# Mutations in a minibinder designed against MabA

The target was the 3-oxoacyl-[acyl-carrier-protein] reductase MabA from Nocardia flavorosea, and the binder was a 94-residue miniprotein.

Target sequence: MTGTRLAGKTVLVTGVGQGIGRGTALALAKEGAQVVLCGRTKSKCDAVVGEFESFGGVGLSLACDVANRADVDRTVAAAVEHFGALDGLVNNAAGSVHRLLADTTDEDVD

Starting binder sequence: SVTESEIDPAVLQKYIKNIKLPPDMTIRKTEKELKDGRVEATITIKAEGRTFEIPIEYDASLSKKERDKIAIQAIVLFLTALYNLNGGGLFANQ

Predicted complex (target, then binder):
Amino acid sequence: MTGTRLAGKTVLVTGVGQGIGRGTALALAKEGAQVVLCGRTKSKCDAVVGEFESFGGVGLSLACDVANRADVDRTVAAAVEHFGALDGLVNNAAGSVHRLLADTTDEDVD
Amino acid sequence: SVTESEIDPAVLQKYIKNIKLPPDMTIRKTEKELKDGRVEATITIKAEGRTFEIPIEYDASLSKKERDKIAIQAIVLFLTALYNLNGGGLFANQ
């Protein structure tokens, strides 16, 4: 285990099949979090969970369309069933961070 | 090829207004272009004697500007998660 700062915490990361969600999920898992990963393409989430094994990280991968309430509810329920809790959410796939970047002009990035 | 750049933490503040960033924070990004054209990056965040690394893999089609936007988003997501899961602290957990 490379870090223990988040040991005992369970976090859901959406949008993991893209570079943004993947990087965040890996960083949280390295800090000891139990990471539930979801996205529209399950095989991409599976691949990211597979990367956790190289440093002893723990995760669960699920297919989930975050625009679909039933998918989200099922994902939350699975996270709680598997890890016993859900302590936080990183909402990348709902577009909240993407929408913020899309609303920001290119000049703001400079 | 390998490139290195800095990301000004002040850029993050407009996205995470409820989280006060440590004044000594530095953020560096190292990018390595792979043979298939994808870009492999590591973001290194240092503050208050702590170091965190966020790995990012970019599709070959992304411009530097697009990669920088994605990097900022990843940092914001990581710091927000760390803050919330540590009960409102980024780096003070001993």
């Amino acid at each position: 285990m490379t870090g223990t700062r988040l040991a005992g915490k369970t976090v859901l990361v959406t949008g993991v099949g893209q570079g943004i969600g993947r990087g965040t999920a890996l960083a949280l898992a390295k800090e000891g979090a139990q990471v539930v990963l979801c996205g529209r393409t399950k095989s991409k989430c599976d691949a990211v969970v597979g990367e956790f094994e190289s440093f002893g990280g723990v995760g669960l991968s699920l297919a989930c369309d975050v625009a679909n309430r039933a998918d989200v509810d099922r994902t939350v329920a699975a996270a709680v069933e598997h890890f016993g809790a859900l302590d936080g959410l990183v909402n990348n796939a709902a577009g909240s961070v993407h929408r913020l970047l899309a609303d920001t002009t290119d000049e703001d990035v400079d | 090829s390998v490139t290195e750049s800095e990301i000004d933490p002040a850029v993050l503040q407009k996205y995470i207004k409820n989280i006060k960033l440590p004044p000594d924070m530095t953020i560096r990004k190292t990018e390595k272009e792979l043979k298939d054209g994808r870009v492999e990056a590591t973001i290194t965040i240092k503050a208050e004697g702590r170091t965190f690394e966020i790995p990012i893999e970019y599709d070959a089609s992304l411009s530097k500007k697009e990669r920088d936007k994605i990097a900022i988003q990843a940092i914001v997501l990581f710091l927000t998660a760390l803050y919330n899961l540590n009960g409102g602290g980024l780096f003070a957990n001993q």

The site comprised helical stretches of the target around G19–E31 and S96–T104, strand residues such as V11 and V90, and loops carrying R5, L6, N92 and D106. The binder faced it mainly with helix 2 and strand 4. All structures and binding effects described here were computed, not measured. Each round mutated the template, meaning the best binder so far, and was judged against it.

## Round 1

I54M, in strand 4, was predicted to destabilize the complex severely. Isoleucine had rested against target G23, whereas the mutant could not be placed reliably. A longer, unbranched side chain may have fitted poorly against this closely approaching helix. The template was unchanged.

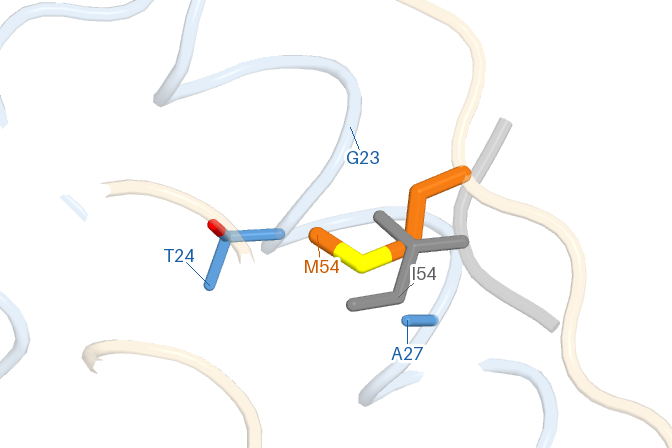
Binder mutation I54M near target G23, T24 and A27, with the old side chain gray, the new one orange and target residues blue. Throughout, dashed lines are the polar contacts of just the one model drawn; some don't hold up in repeat predictions, and the text doesn't count them.

## Round 2

K69F, in helix 2, gave a predicted loss and was discarded. The lysine had leaned on target V109. With phenylalanine the binding mode became uncertain, possibly because a rigid ring could not adapt as lysine's flexible chain did.

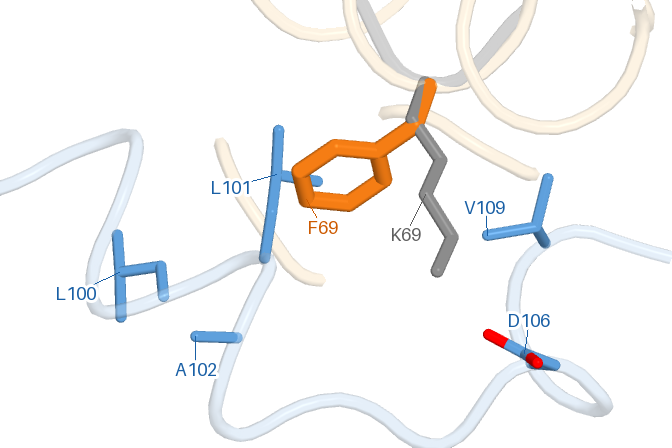
K69F, superimposed on the template's pose, near target L100, L101, D106 and V109.

## Round 3

Together, I56S and F78M were predicted to be highly damaging. In strand 4, I56 had only grazed target G19, while F78 in helix 2 had covered target A27 and L28. No dependable arrangement emerged. Losing hydrophobic bulk at either position could have been responsible, and neither mutation was kept.

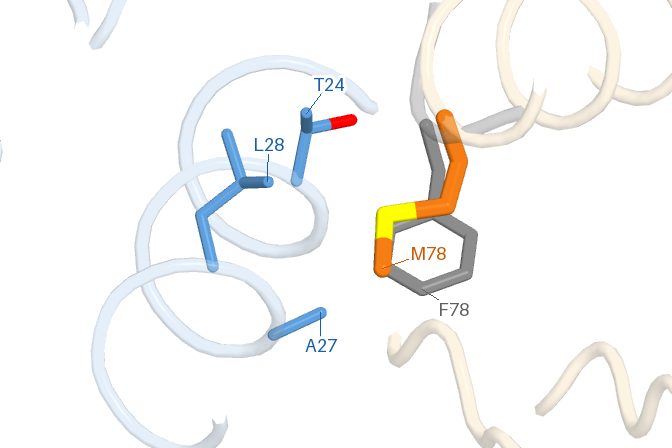
F78M beside target T24, A27 and L28.

## Round 4

F52M, in strand 4, was predicted to bind better and became the template. Phenylalanine had lain against target E31, whereas methionine only brushed E31 and R5. Elsewhere, binder Y15 gained a hydrogen bond to target D108, binder V11 met that same aspartate, and binder D68 reached target V109. The flexible side chain may have let the binder settle differently.

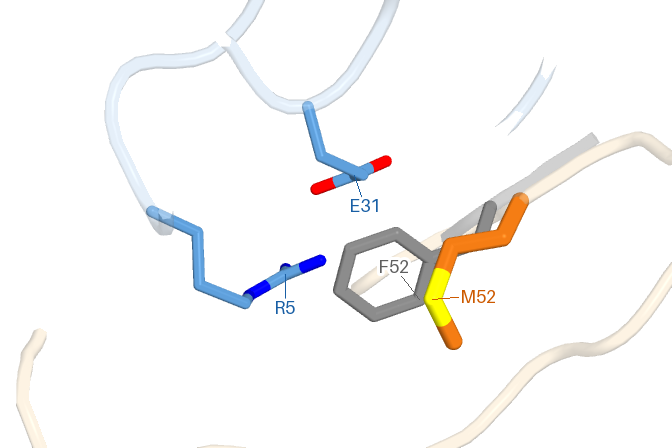
F52M with target R5 and E31.

## Round 5

A large predicted loss followed I70A and A74M, both in helix 2, so the template stood. I70 had contacted target I20, and A74 had sat at the fringe of target I20 and T24. The mutant's placement was unreliable. Removing hydrophobic cover and crowding the target helix were both plausible causes.

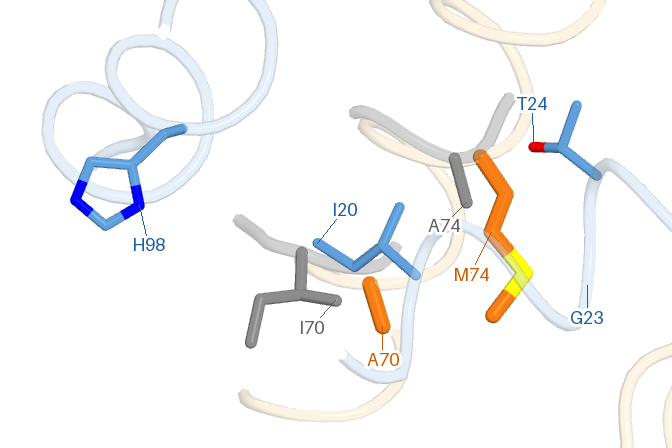
I70A and A74M near target I20, G23 and T24.

## Round 6

The helix 2 pair D68W and Q73Y was predicted to be deleterious and was dropped. Tryptophan kept no persistent contact, where aspartate had touched target V109. Q73 had nestled among target I20, V97 and L101, while tyrosine met I20 and L100 and hydrogen-bonded to N92.

Binder R50 gained a salt bridge to target E31, but binder K69 lost its own to target D106, and the bond from binder Y15 to target D108 disappeared. The larger rings may have shifted the helix at a net cost.

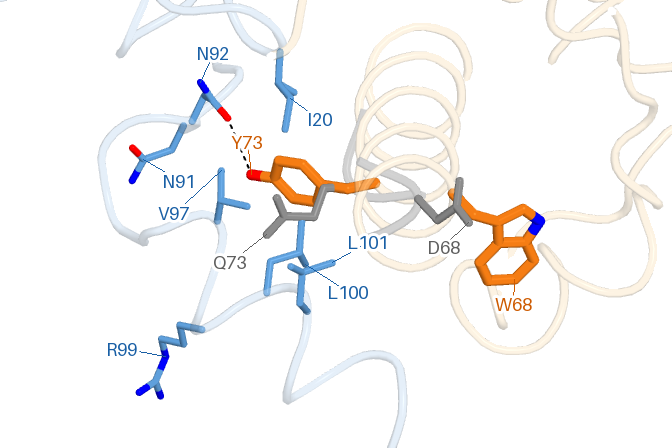
D68W and Q73Y near target I20, N92, V97, L100 and L101.

## Round 7

With E53D and F78N, the design was predicted to bind far worse, and both were rejected. E53 in strand 4 had been marginal to target A27, whereas F78 had spanned target A27, L28 and E31. No convincing complex was modelled. Polar asparagine seemed a poor match for this largely nonpolar patch, although its effect was not isolated.

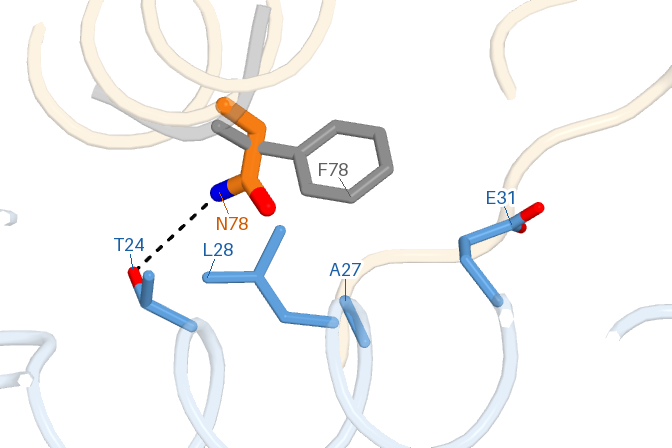
F78N beside target T24, A27, L28 and E31.

## Round 8

Y15N combined with K69F was predicted to destabilize the complex greatly and was not retained. Y15, in helix 1, had touched target T104 and hydrogen-bonded to D108, and K69 had formed a salt bridge with target D106. The binding mode was again unresolved. K69F had been unfavorable alone on an earlier template, and shortening Y15 may have compounded the damage.

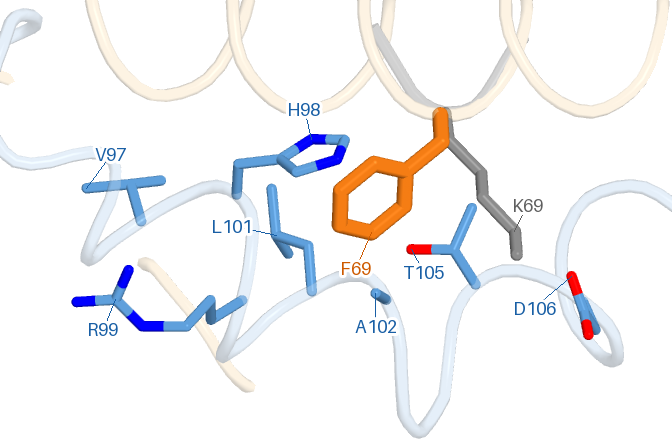
K69F, overlaid on the template's pose, near target V97, L101, T105 and D106.

## Round 9

I70Y and G89K were jointly predicted to be advantageous, and both entered the template. Tyrosine preserved the isoleucine's contact with target I20, perhaps offering it a broader surface. Binder position 89, in a loop, had no lasting target contact before or after. The contacts did not establish which mutation helped.

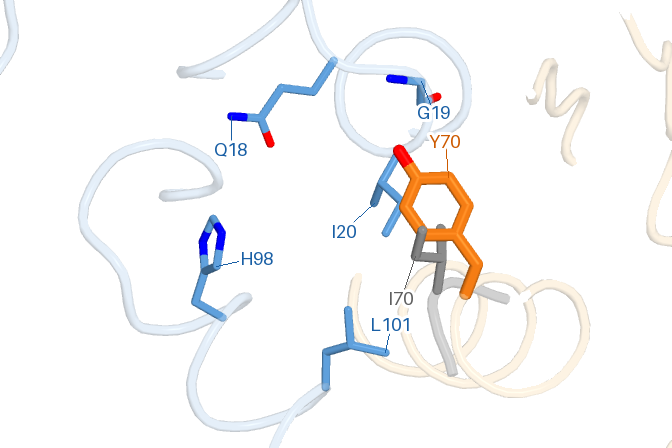
I70Y near target Q18, G19 and I20.

## Round 10

R50E with K69A brought a predicted gain, and the pair was carried forward. In strand 4, R50 had placed a positive charge near target R5, and glutamate replaced that likely repulsion with a salt bridge. K69 had contacted target T104, D106 and V109. Alanine gave up the D106 salt bridge and lay against target L100 and L101.

Binder I54 also gained contact with target A27, and binder E57 paired with target R22. Charge matching and a closer approach of helix 2 could both have contributed.

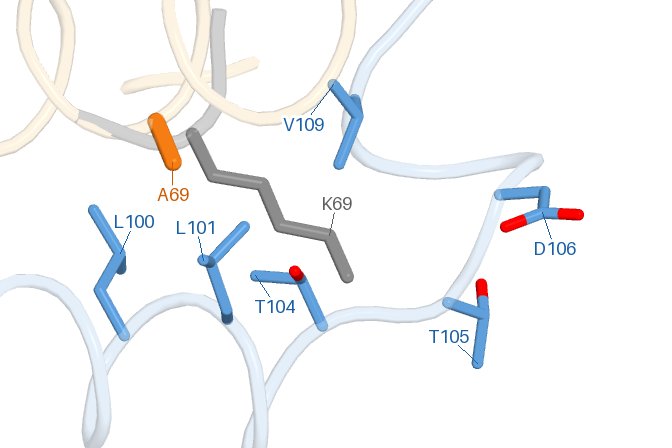
K69A among target L100, L101, T104, D106 and V109.

## Round 11

L82V, in helix 2, was predicted to stabilize the complex and was adopted. Leucine had pressed against target R5 and L6, whereas valine only skimmed R5, L6 and L28. Binder Y70 gained a hydrogen bond to the backbone of target I20, suggesting that reduced bulk let the helix seat differently.

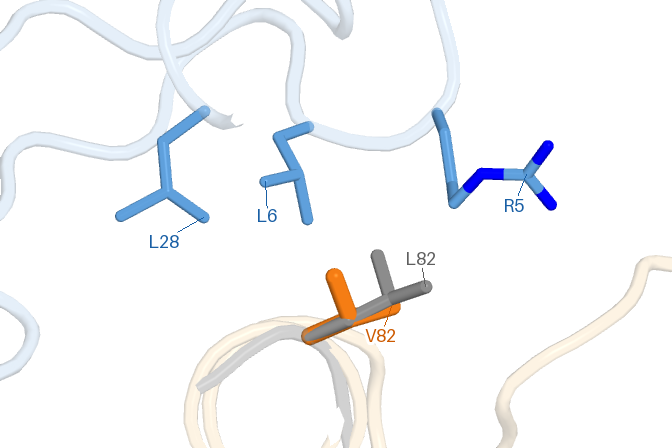
L82V with target R5, L6 and L28.

## Round 12

I72R and L85Y, both in helix 2, were predicted to be strongly deleterious, leaving the template as it was. Arginine lost the isoleucine's faint contact with target L100. L85 had fitted among target L6, K9, V11 and D87, while tyrosine lay against D87 and G88 and hydrogen-bonded to the target's L89 backbone. Binder N86 also met target R5. These additions may not have repaid the lost hydrophobic contacts, though arginine could have shared the blame.

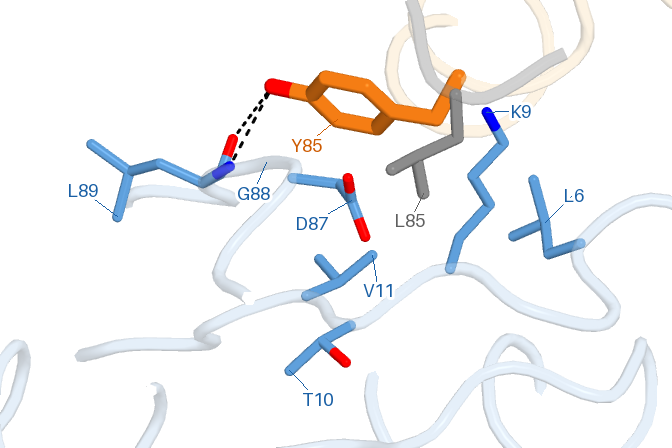
L85Y among target L6, K9, V11, D87, G88 and L89.

## Round 13

P55Y, in strand 4, was predicted to bind worse and was set aside. Proline had contacted target L26, but tyrosine turned to target K30. Hydrogen bonds from binder Y70 to target I20 and from binder Q73 to target S96 were lost, suggesting that the bulkier residue disturbed the wider interface.

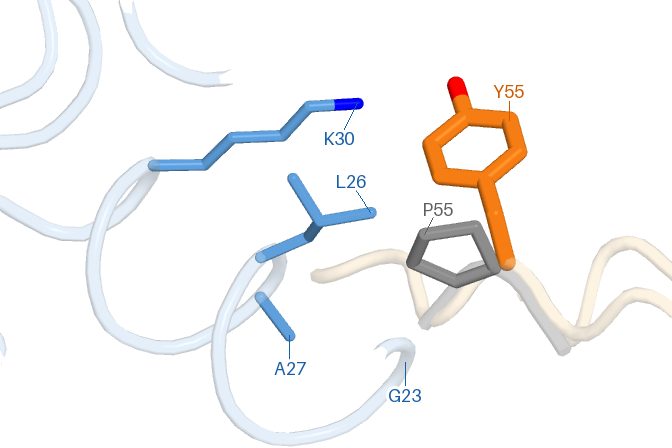
P55Y near target L26, A27 and K30.

## Round 14

I54V was predicted to be neutral, and the template kept isoleucine. Valine maintained contact with target A27, although binder Y70 lost its bond to the target backbone. Unlike methionine, valine shares isoleucine's compact, β-branched shape, which probably suited this strand position.

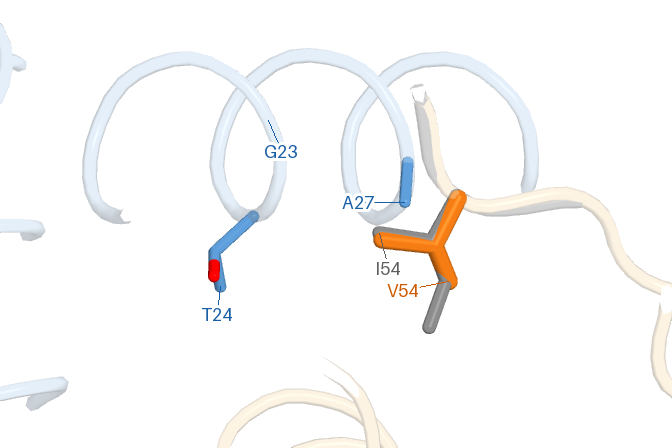
I54V beside target G23, T24 and A27.

## Round 15

A predicted loss accompanied M52Q, so methionine stayed. In the current template it lay firmly against target R5 and E31, which glutamine scarcely reached. Binder N86 gained contact with target R5, while binder Y70 lost its hydrogen bond. A flexible, nonpolar chain appeared to suit the aliphatic stems of these charged residues better than an amide did.

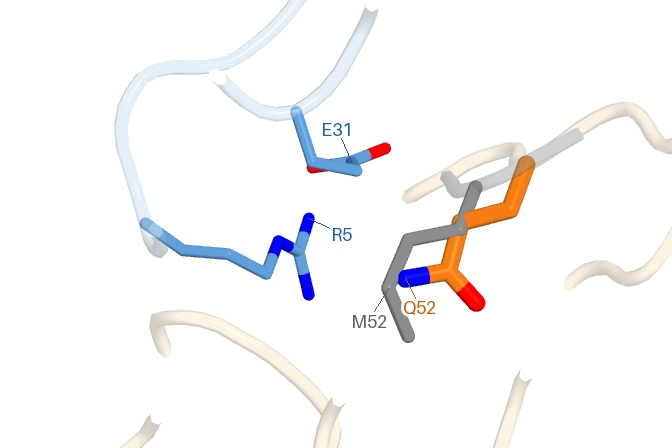
M52Q with target R5 and E31.

## Round 16

A74V and N86S were together predicted to be damaging and were not kept. Valine made firmer contact with target I20 than alanine had. In the loop after helix 2, serine retained a light touch on target L6 but not R5. Binder Y15 lost target L100, binder A69 lost target L101, and binder Q73 lost its bond to the target's V97 backbone. Added bulk at position 74 may have pushed the helix away, but it was not tested alone.

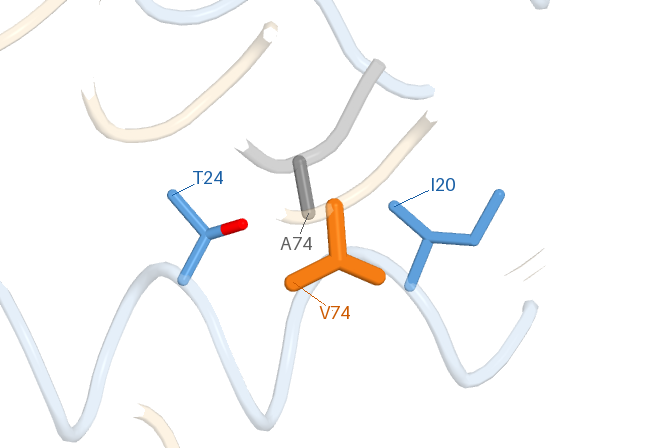
A74V beside target I20 and T24.

## Round 17

F78Y was predicted to destabilize the complex, and phenylalanine remained. Tyrosine kept the contacts with target A27, L28 and E31 and added a hydrogen bond to E31. However, binder M52 lost contact with that glutamate, and binder Y70 and Q73 lost their bonds to target I20 and S96. The hydroxyl may have gained its partner at the expense of neighboring interactions.

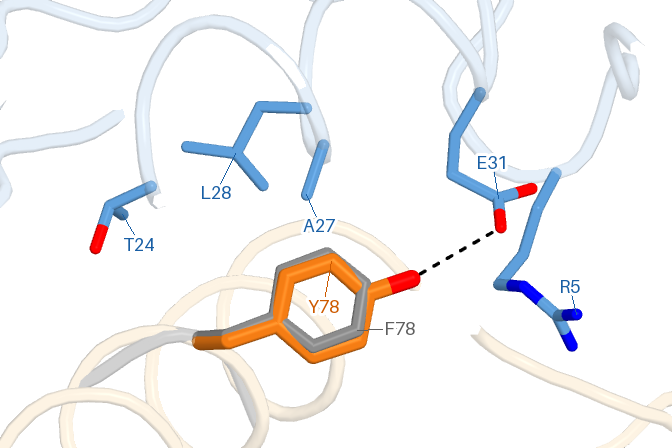
F78Y near target A27, L28 and E31.

## Round 18

L77N, in helix 2, was predicted to be tolerated without improving on the template, and was not adopted. Leucine's packing against target V90 and N92 gave way to a hydrogen bond with N92. Binder K14 gained a salt bridge to target E107, binder Y15 bonded to target D103, and binder V82 closed on target R5. Binder Y70 and Q73 lost their bonds to the target backbone. These exchanges apparently balanced out.

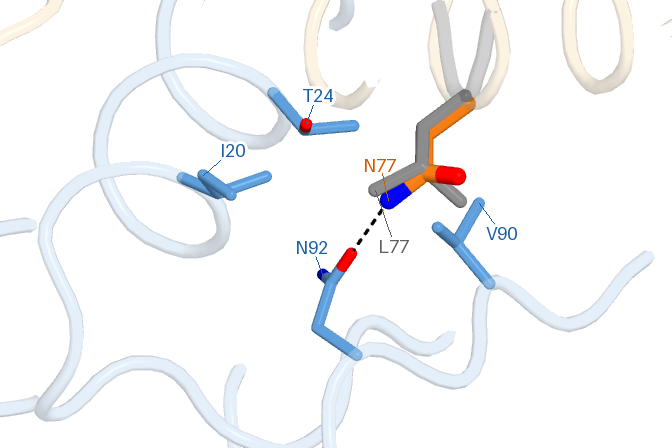
L77N near target V90 and N92.

## The best design and the target's preferences

The best design carried R50E, F52M, K69A, I70Y, L82V and G89K. It was predicted to bind far better than the starting design, with a confidently modelled interface.

Final binder sequence: SVTESEIDPAVLQKYIKNIKLPPDMTIRKTEKELKDGRVEATITIKAEGETMEIPIEYDASLSKKERDAYAIQAIVLFLTAVYNLNGGKLFANQ

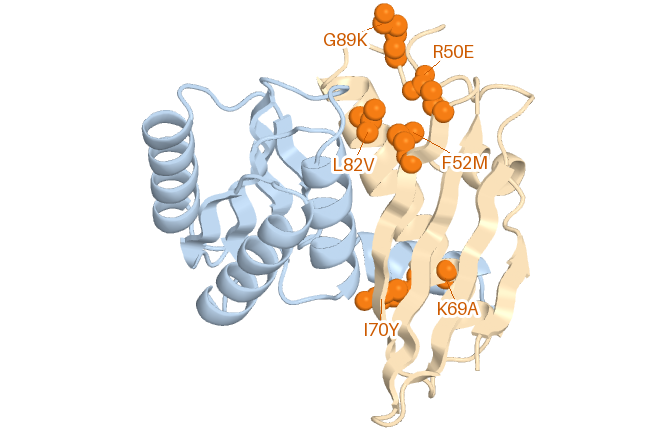
The whole final complex, with the target pale blue, the binder pale orange and side chains that differ from the start as orange spheres.

Along helix 2, the predictions favored a closely fitted, mostly hydrophobic face. Binder Y70 covered target G19 and I20, F78 covered target A27, L28 and E31, and L85 sat among target L6, K9, V11 and D87. Binder Q73 hydrogen-bonded to target S96 and the V97 backbone, and Y15 from helix 1 contacted target L100 and D103. The preferred designs had small side chains at binder positions 69, 74 and 82, while position 77 accepted leucine or asparagine.

Along strand 4, the predictions favored methionine at 52, a β-branched residue at 54 and proline at 55. Acidic residues at 50 and 57 complemented target R5 and R22, although the glutamate at 50 was never tested alone.

The predictions argued against phenylalanine at binder position 69, glutamine at 52, methionine at 54 and tyrosine at 55. Every variant that replaced F78 also fared worse, as did the paired mutations that put tyrosine at 73 or 85. Overall, this target appeared to reward a snug fit and matched charges more than extra bulk or an added hydrogen bond.